# Design review: a nanobody against a HicA family toxin

The target is a bacterial addiction module toxin of the HicA family: MSRLPRGLPAKKVVRALARAGFYVRRRRGGSHMILRRDQPYAQVVVPDHRSLDTGTLDNILEGAGLTIDQFLDLL

The starting binder is a 116-residue nanobody, numbered sequentially along its chain: EVQLVESGGGLVQAGGSLGLSCSASGLTFNAIFMGWYRQAPGKQREFVARINLVGEAKYADTVKGRFTISRDNAKNTVYLQMNSLKPEDTAVYYCSSSYPGGLDYWGQGTLVTVSS

Computed backbone of the complex, before any changes:
């Protein structure tokens, strides 16, 4: 929690997720991106914001099955 | 259960080259990271190189410019090309893989001996 970067833009989070096998499946309402990894299956929602709070980021990482260390290595 | 099998270790003269490989089995999908660590006698295991799923690599400073890591995702295999070898590179080289959920796996190691 305290080691999560503050204020990451969604594009950086999406790029890190892509490096872990996620792809943008679709957009919802223009404000949210649905990212999916087929194997092992996971789906997460990334708000398309210039700055993501750490609570939102933590939820994304939990849904993606990524530890903080794995995520930081992928940035 | 994931199993990692290293190969390619052996004896090589200083200044020479050696290629290591490591194949992962037991899962139907690729590791987020694959990498190499090494342990010399009487020393702690140290990081050598790591490569992510899209082929971007990171190296220990002691091997930059001499070693190259690569992976073949279709074969679930990681490689380490070691050039300009020095006696200080003598170690048991361990393959590692990291999967979602922080699941880390290690091979049994392959010995590399660099003689002067």

The site combines helical residues of the target, including Arg19, Ala20, Gln70, Asp73 and Leu74, with Arg37 in a strand and Gln39, Pro40 and Gly65 in loops. Initially, the binder's CDR1 supplies hydrophobic contacts, CDR2 forms salt bridges to Arg19 and Asp73, and CDR3 hydrogen-bonds to Gly65 and Gln70.

Every structure and outcome here is computed, with nothing measured in a laboratory. Each design is built from and compared with the incumbent, the best design up to that point.

## The Pro40, Asp73 and Ala20 patches

F29N/K58R/P100M alters binder Phe29, which rests against target Gln39 and Pro40; Lys58, which bonds to Asp73; and Pro100, which meets Arg37 and Pro40. This form is predicted to perform far worse than the incumbent. No reliable complex emerges. Replacing both rings beside Pro40 may be costly, but the substitutions cannot be separated.

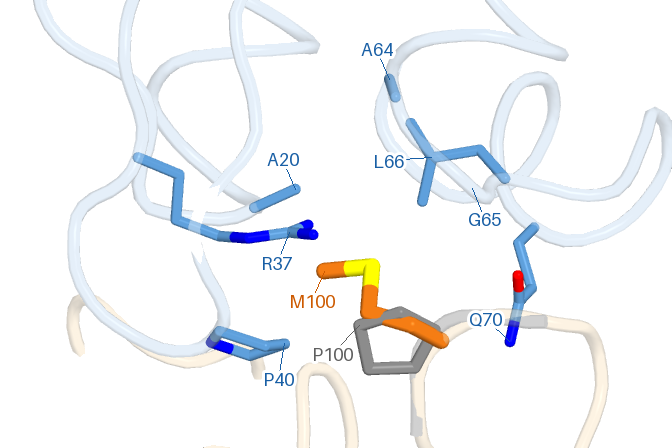
P100M near target Arg37 and Pro40, with the old side chain gray, the new one orange and target residues blue. Throughout, dashed lines are the polar contacts of just the one model drawn; only those that persist from model to model count as bonds in the text.

F29W/I32L/F33Y changes three CDR1 residues: Phe29 by target Gln39 and Pro40, Ile32 against Ala20 and Gln70, and Phe33 against Gln70, Asp73 and Leu74. The computed verdict for binding is impairment. Trp29 and Leu32 keep their partners, but Tyr33 leaves Gln70 and Leu74 and hydrogen-bonds to Asp73. Binder Arg50 and Lys58 both lose their salt bridges to Asp73, suggesting that the new hydroxyl competes with them.

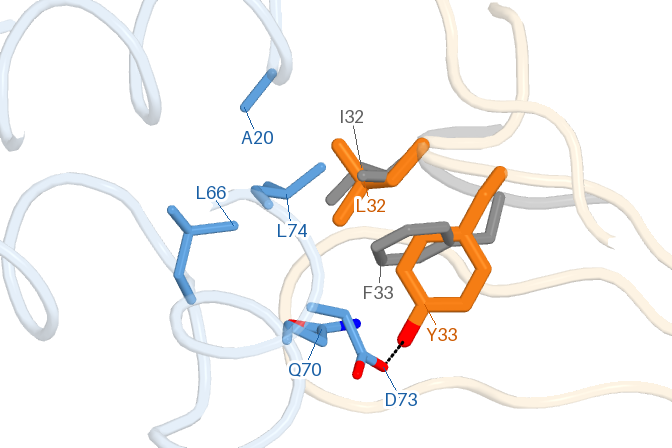
I32L and F33Y beside target Ala20, Gln70, Asp73 and Leu74.

T28I/L53S/S98R replaces binder Thr28, which grazes target Gln39; Leu53, which brushes Arg19, Ala20 and Gly21; and Ser98, which hydrogen-bonds to Gln70. By the model's reckoning, this is a far weaker binder than the incumbent. Its placement is uncertain, so contacts offer no explanation, although arginine may be too bulky for position 98.

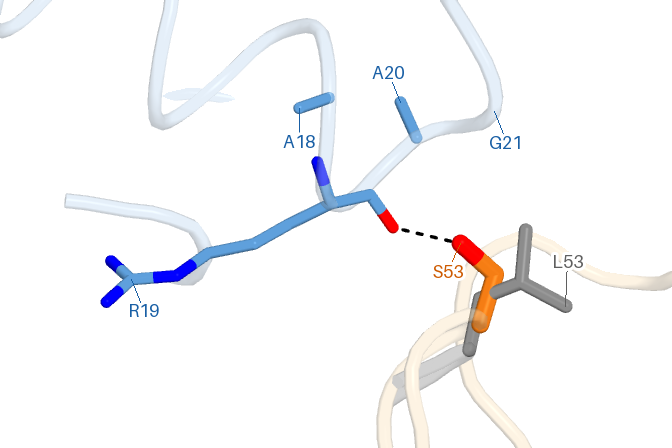
L53S beside target Ala18, Arg19, Ala20 and Gly21.

## CDR2 at Arg19 and CDR3 at Gly65

N52F replaces a binder asparagine that only just reaches target Arg19 and Leu74. The predicted effect on binding is favorable, and this design becomes the incumbent. Phe52 lies against both residues, probably filling space between the leucine and the arginine's long side chain. Binder Leu53 and Arg50 gain hydrogen bonds to the backbones of Arg19 and Asp73, respectively. The gain comes despite Phe29 leaving Gln39, and Lys58 losing Asp73 and approaching the like-charged Arg19.

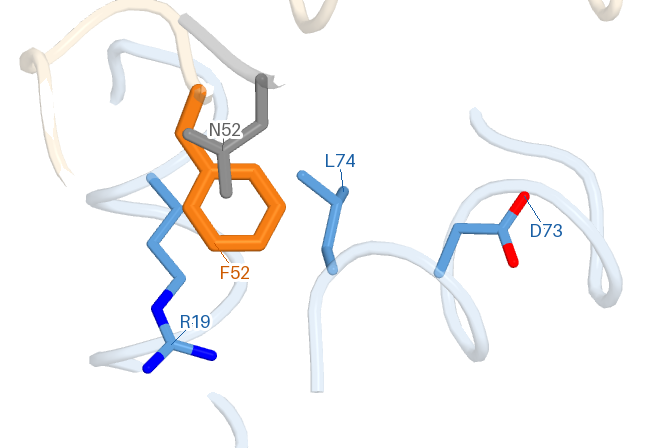
N52F with target Arg19, Asp73 and Leu74.

R50N/E56W/G101S changes binder Arg50, salt-bridged to target Asp73; Glu56, salt-bridged to Arg15 and Arg19; and Gly101, whose backbone bonds to that of Gly65. Against the target, this form is expected to perform far worse than the incumbent. The model cannot dock it convincingly, plausibly because two complementary charges disappear together.

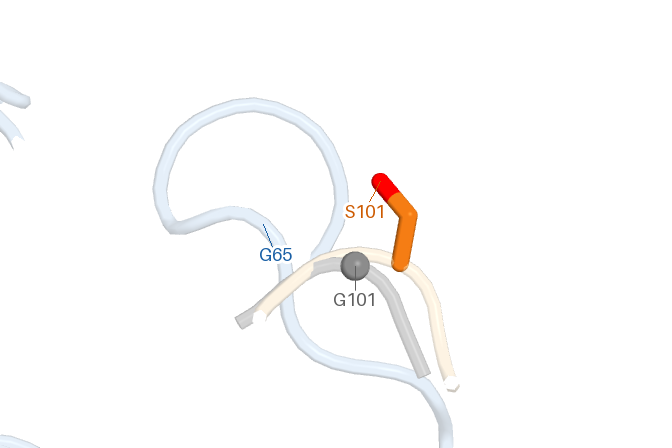
G101S next to target Gly65.

I32V/R50I/G101V shortens binder Ile32, which contacts target Ala20, and again replaces Arg50 at Asp73 and Gly101 at Gly65. With these substitutions, the modelled verdict is severe impairment. No dependable arrangement results. Isoleucine cannot pair with a carboxylate, which makes Arg50's removal a suspect, though the two valines may contribute.

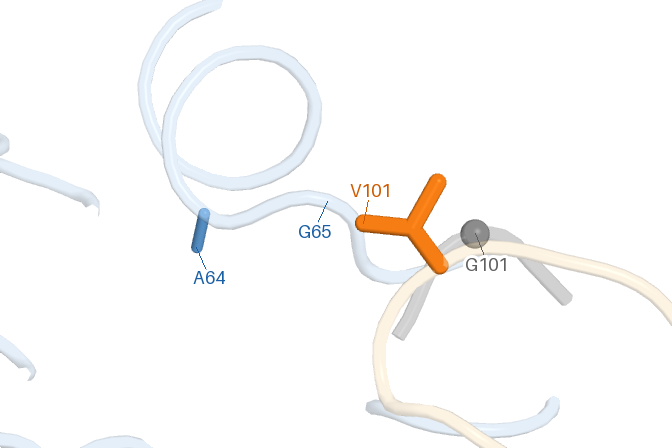
G101V next to target Ala64 and Gly65.

V54E replaces a binder valine that now touches target Ala18. By the model's reckoning, it binds about as well as the incumbent, which stays. Glu54 leans against Arg19 without forming a salt bridge, and binder Phe29 regains Gln39. Bringing opposite charges together is apparently not sufficient here.

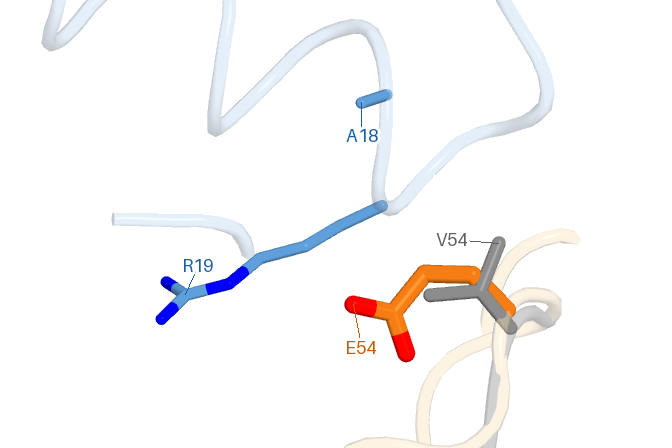
V54E beside target Ala18 and Arg19.

V54E/E56D/G101R repeats that substitution by target Ala18, shortens binder Glu56 at Arg15 and Arg19, and enlarges Gly101 at Gly65. The computed effect is favorable, and all three carry forward. Glu54 contacts Ala18 and Arg19, while Asp56 keeps both salt bridges. Arg101 retains the backbone bond to Gly65, lies against that residue and hydrogen-bonds to the backbone of Glu62. Binder Ser98 also regains its bond to Gln70. Arginine's reach is an attractive explanation, but no design separates it from its companions.

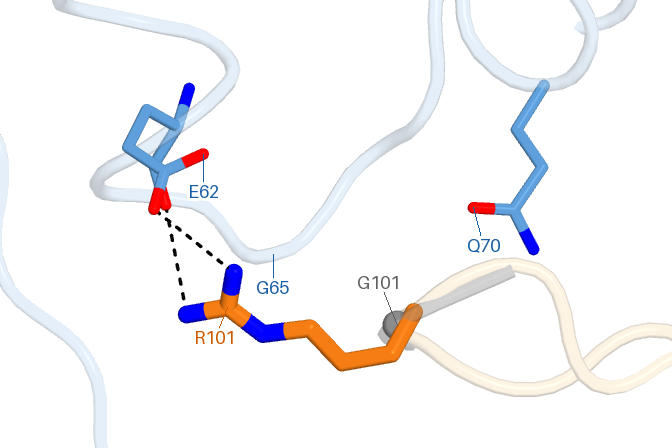
G101R with target Glu62, Gly65 and Gln70.

## Around Leu74

R50H/F52E/K58M changes binder Arg50 at target Asp73, Phe52 at Arg19 and Leu74, and Lys58, now hydrogen-bonded to the backbone of Leu75. This form is predicted to perform far worse than the incumbent. The model finds no trustworthy binding mode. Likely causes include losing arginine's charge and putting a carboxylate where a ring covered Leu74.

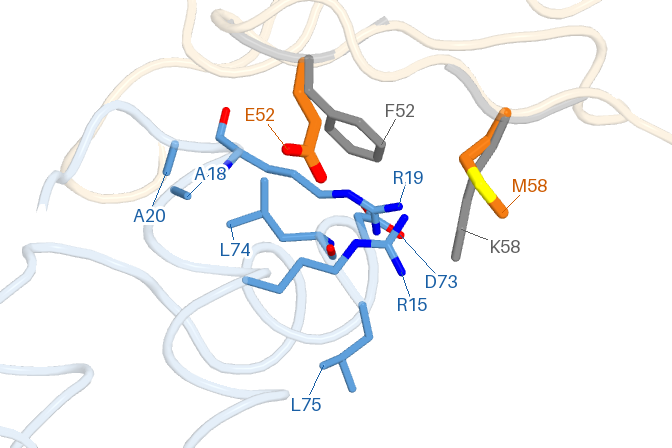
K58M and F52E, laid onto the earlier design's pose, near target Arg19, Asp73, Leu74 and Leu75.

F33L/E54G/Y99H replaces binder Phe33 against target Asp73 and Leu74, Glu54 against Ala18 and Arg19, and Tyr99, whose backbone bonds to Gln70. The computed verdict is a large impairment. The complex is too uncertain to interpret, though shrinking a side chain in every CDR may remove too much surface.

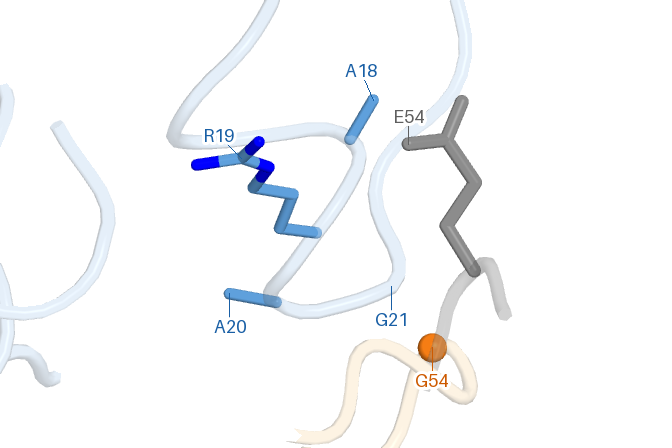
E54G beside target Ala18, Arg19, Ala20 and Gly21.

F52N/E54V/K58T restores the original residues at binder Phe52, by target Arg19 and Leu74, and Glu54, by Ala18 and Arg19. It also replaces Lys58 at Leu75. The model reckons this a weaker binder than the incumbent. Asn52 again makes only glancing contact, Val54 touches Arg19, and Thr58 has no stable partner. Both backbone hydrogen bonds gained with N52F disappear, as does Asp56's bridge to Arg15. This supports the idea that Phe52 seats the surrounding loop, although all three substitutions may matter.

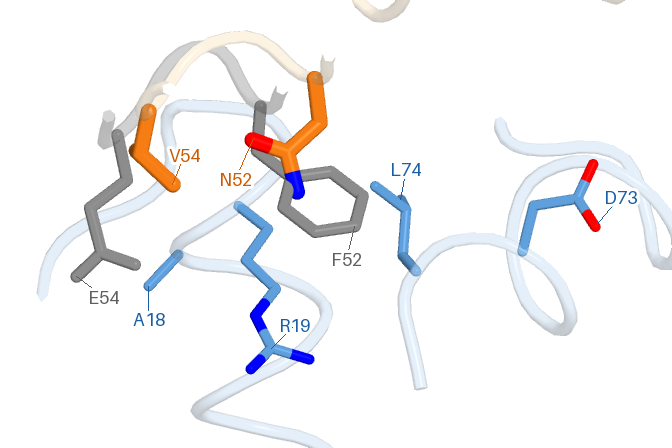
E54V and F52N with target Ala18, Arg19, Asp73 and Leu74.

## CDR1 and its CDR2 neighbors

F29S removes the binder ring beside target Gln39 and Pro40. The predicted effect is essentially null, and the incumbent stays. Ser29 makes no lasting contact, and binder Ser98 loses its bond to Gln70. Phe29's contacts therefore seem dispensable in this background.

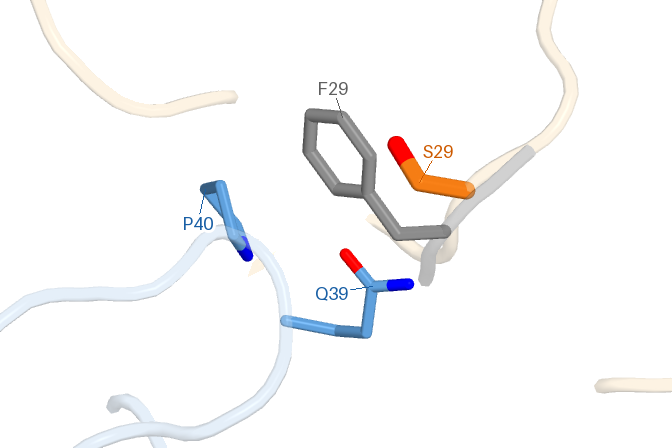
F29S near target Gln39 and Pro40.

N30S/M34R/L53F changes binder Asn30 and Met34, neither in steady contact with the target, and Leu53, whose backbone bonds to that of Arg19. This form is predicted to perform better than the incumbent and replaces it. Phe53 keeps the backbone bond and covers target Ala20 and Gly21, whose small size suits a flat ring. Binder Ile32 regains Gln70, and Lys58 is no longer close to Arg19. Ser30 and Arg34 remain without stable target contacts, so Phe53 is the likeliest contributor, but indirect effects cannot be excluded.

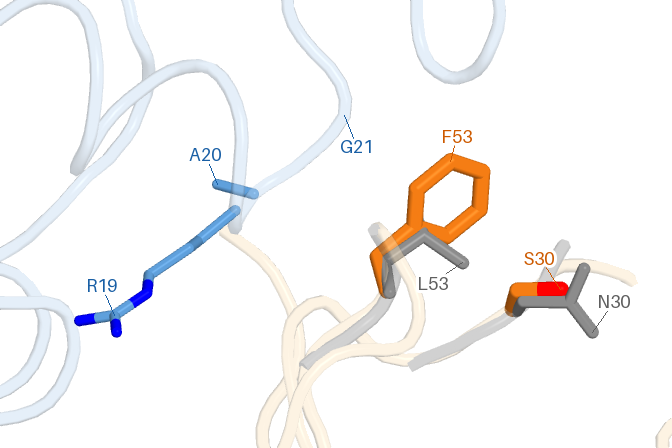
L53F and N30S, with target Arg19, Ala20 and Gly21.

F33R puts a positive charge where the binder's ring meets target Gln70, Asp73 and Leu74. The modelled verdict is severe impairment. Arg33 forms a salt bridge with Asp73 but gives up Gln70 and Leu74, while binder Arg50 loses all its contacts with Asp73. As with Tyr33, a new partner for the aspartate appears to displace a better one and sacrifice hydrophobic contact.

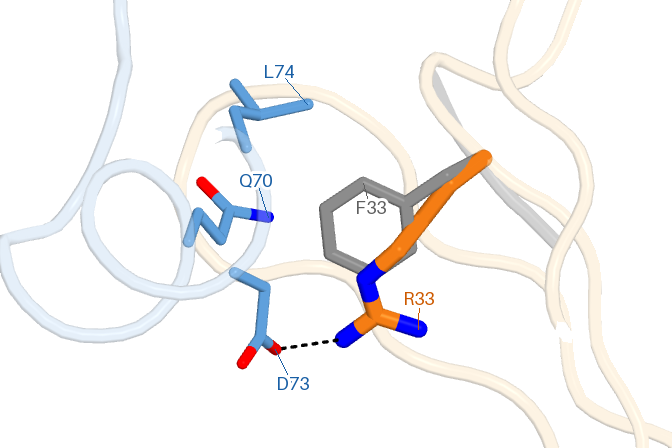
F33R with target Gln70, Asp73 and Leu74.

## CDR3 at Gln70

S98G removes a binder side chain that now only skims target Gln70. By the model's reckoning, the variant binds more weakly than the incumbent. Gly98 also skims Gln70, and binder Asp104 gains a hydrogen bond to it. These contacts do not explain the decline; glycine may loosen the loop.

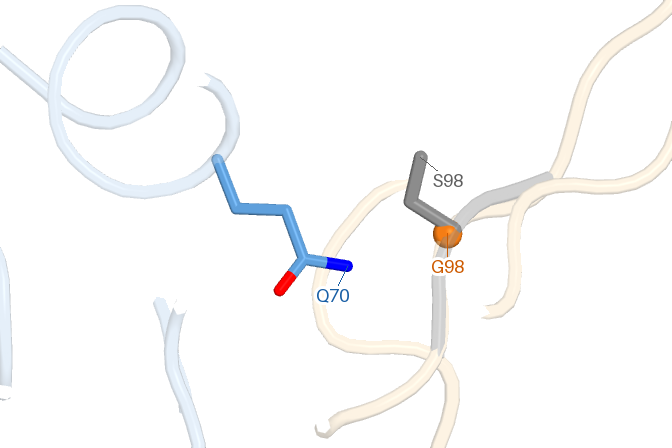
S98G beside target Gln70.

Y99P replaces the binder tyrosine whose backbone hydrogen-bonds to target Gln70. The computed effect is unfavorable. Pro99 keeps that bond and Ser98 gains one to Gln70, so the contacts again leave the loss unexplained. A proline directly before Pro100 could overconstrain CDR3.

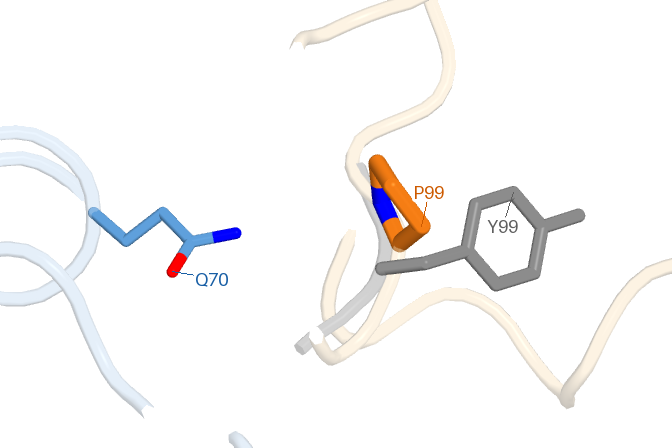
Y99P beside target Gln70.

## The complete interface

The best design overall carries N30S/M34R/N52F/L53F/V54E/E56D/G101R. It is predicted to bind far better than the start, with a confidently modelled interface.

Its sequence is: EVQLVESGGGLVQAGGSLGLSCSASGLTFSAIFRGWYRQAPGKQREFVARIFFEGDAKYADTVKGRFTISRDNAKNTVYLQMNSLKPEDTAVYYCSSSYPRGLDYWGQGTLVTVSS

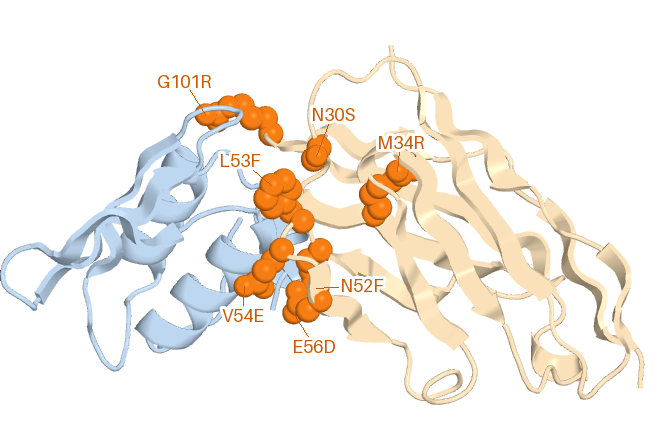
The final complex, with the target pale blue, the binder pale orange and side chains that differ from the start as orange spheres.

The predictions favor phenylalanine at binder position 33, against target Gln70, Asp73 and Leu74, and at 52, against Arg19 and Leu74. Single substitutions support both. Phe53 over Ala20 and Gly21 is favored as part of a combination, with Ile32 alongside at Ala20 and Gln70.

Around these rings, the predictions favor Arg50 paired with target Asp73 and an acid at 56 paired with Arg19. Every design that replaces or displaces Arg50 scores as a weaker binder, although none changes it alone. Backbone hydrogen bonds from binder Phe53 and Glu54 to Arg19 complete this side.

In CDR3, the favored arrangement keeps Ser98 and Tyr99 by target Gln70, Pro100 against Arg37 and Pro40, and Arg101 along Gly65. Position 29 tolerates serine, and 54 accepts valine or glutamate. The predictions argue against polar groups at 33 that compete for Asp73, stripping the charges from 50 and 56, glycine at 98 and proline at 99.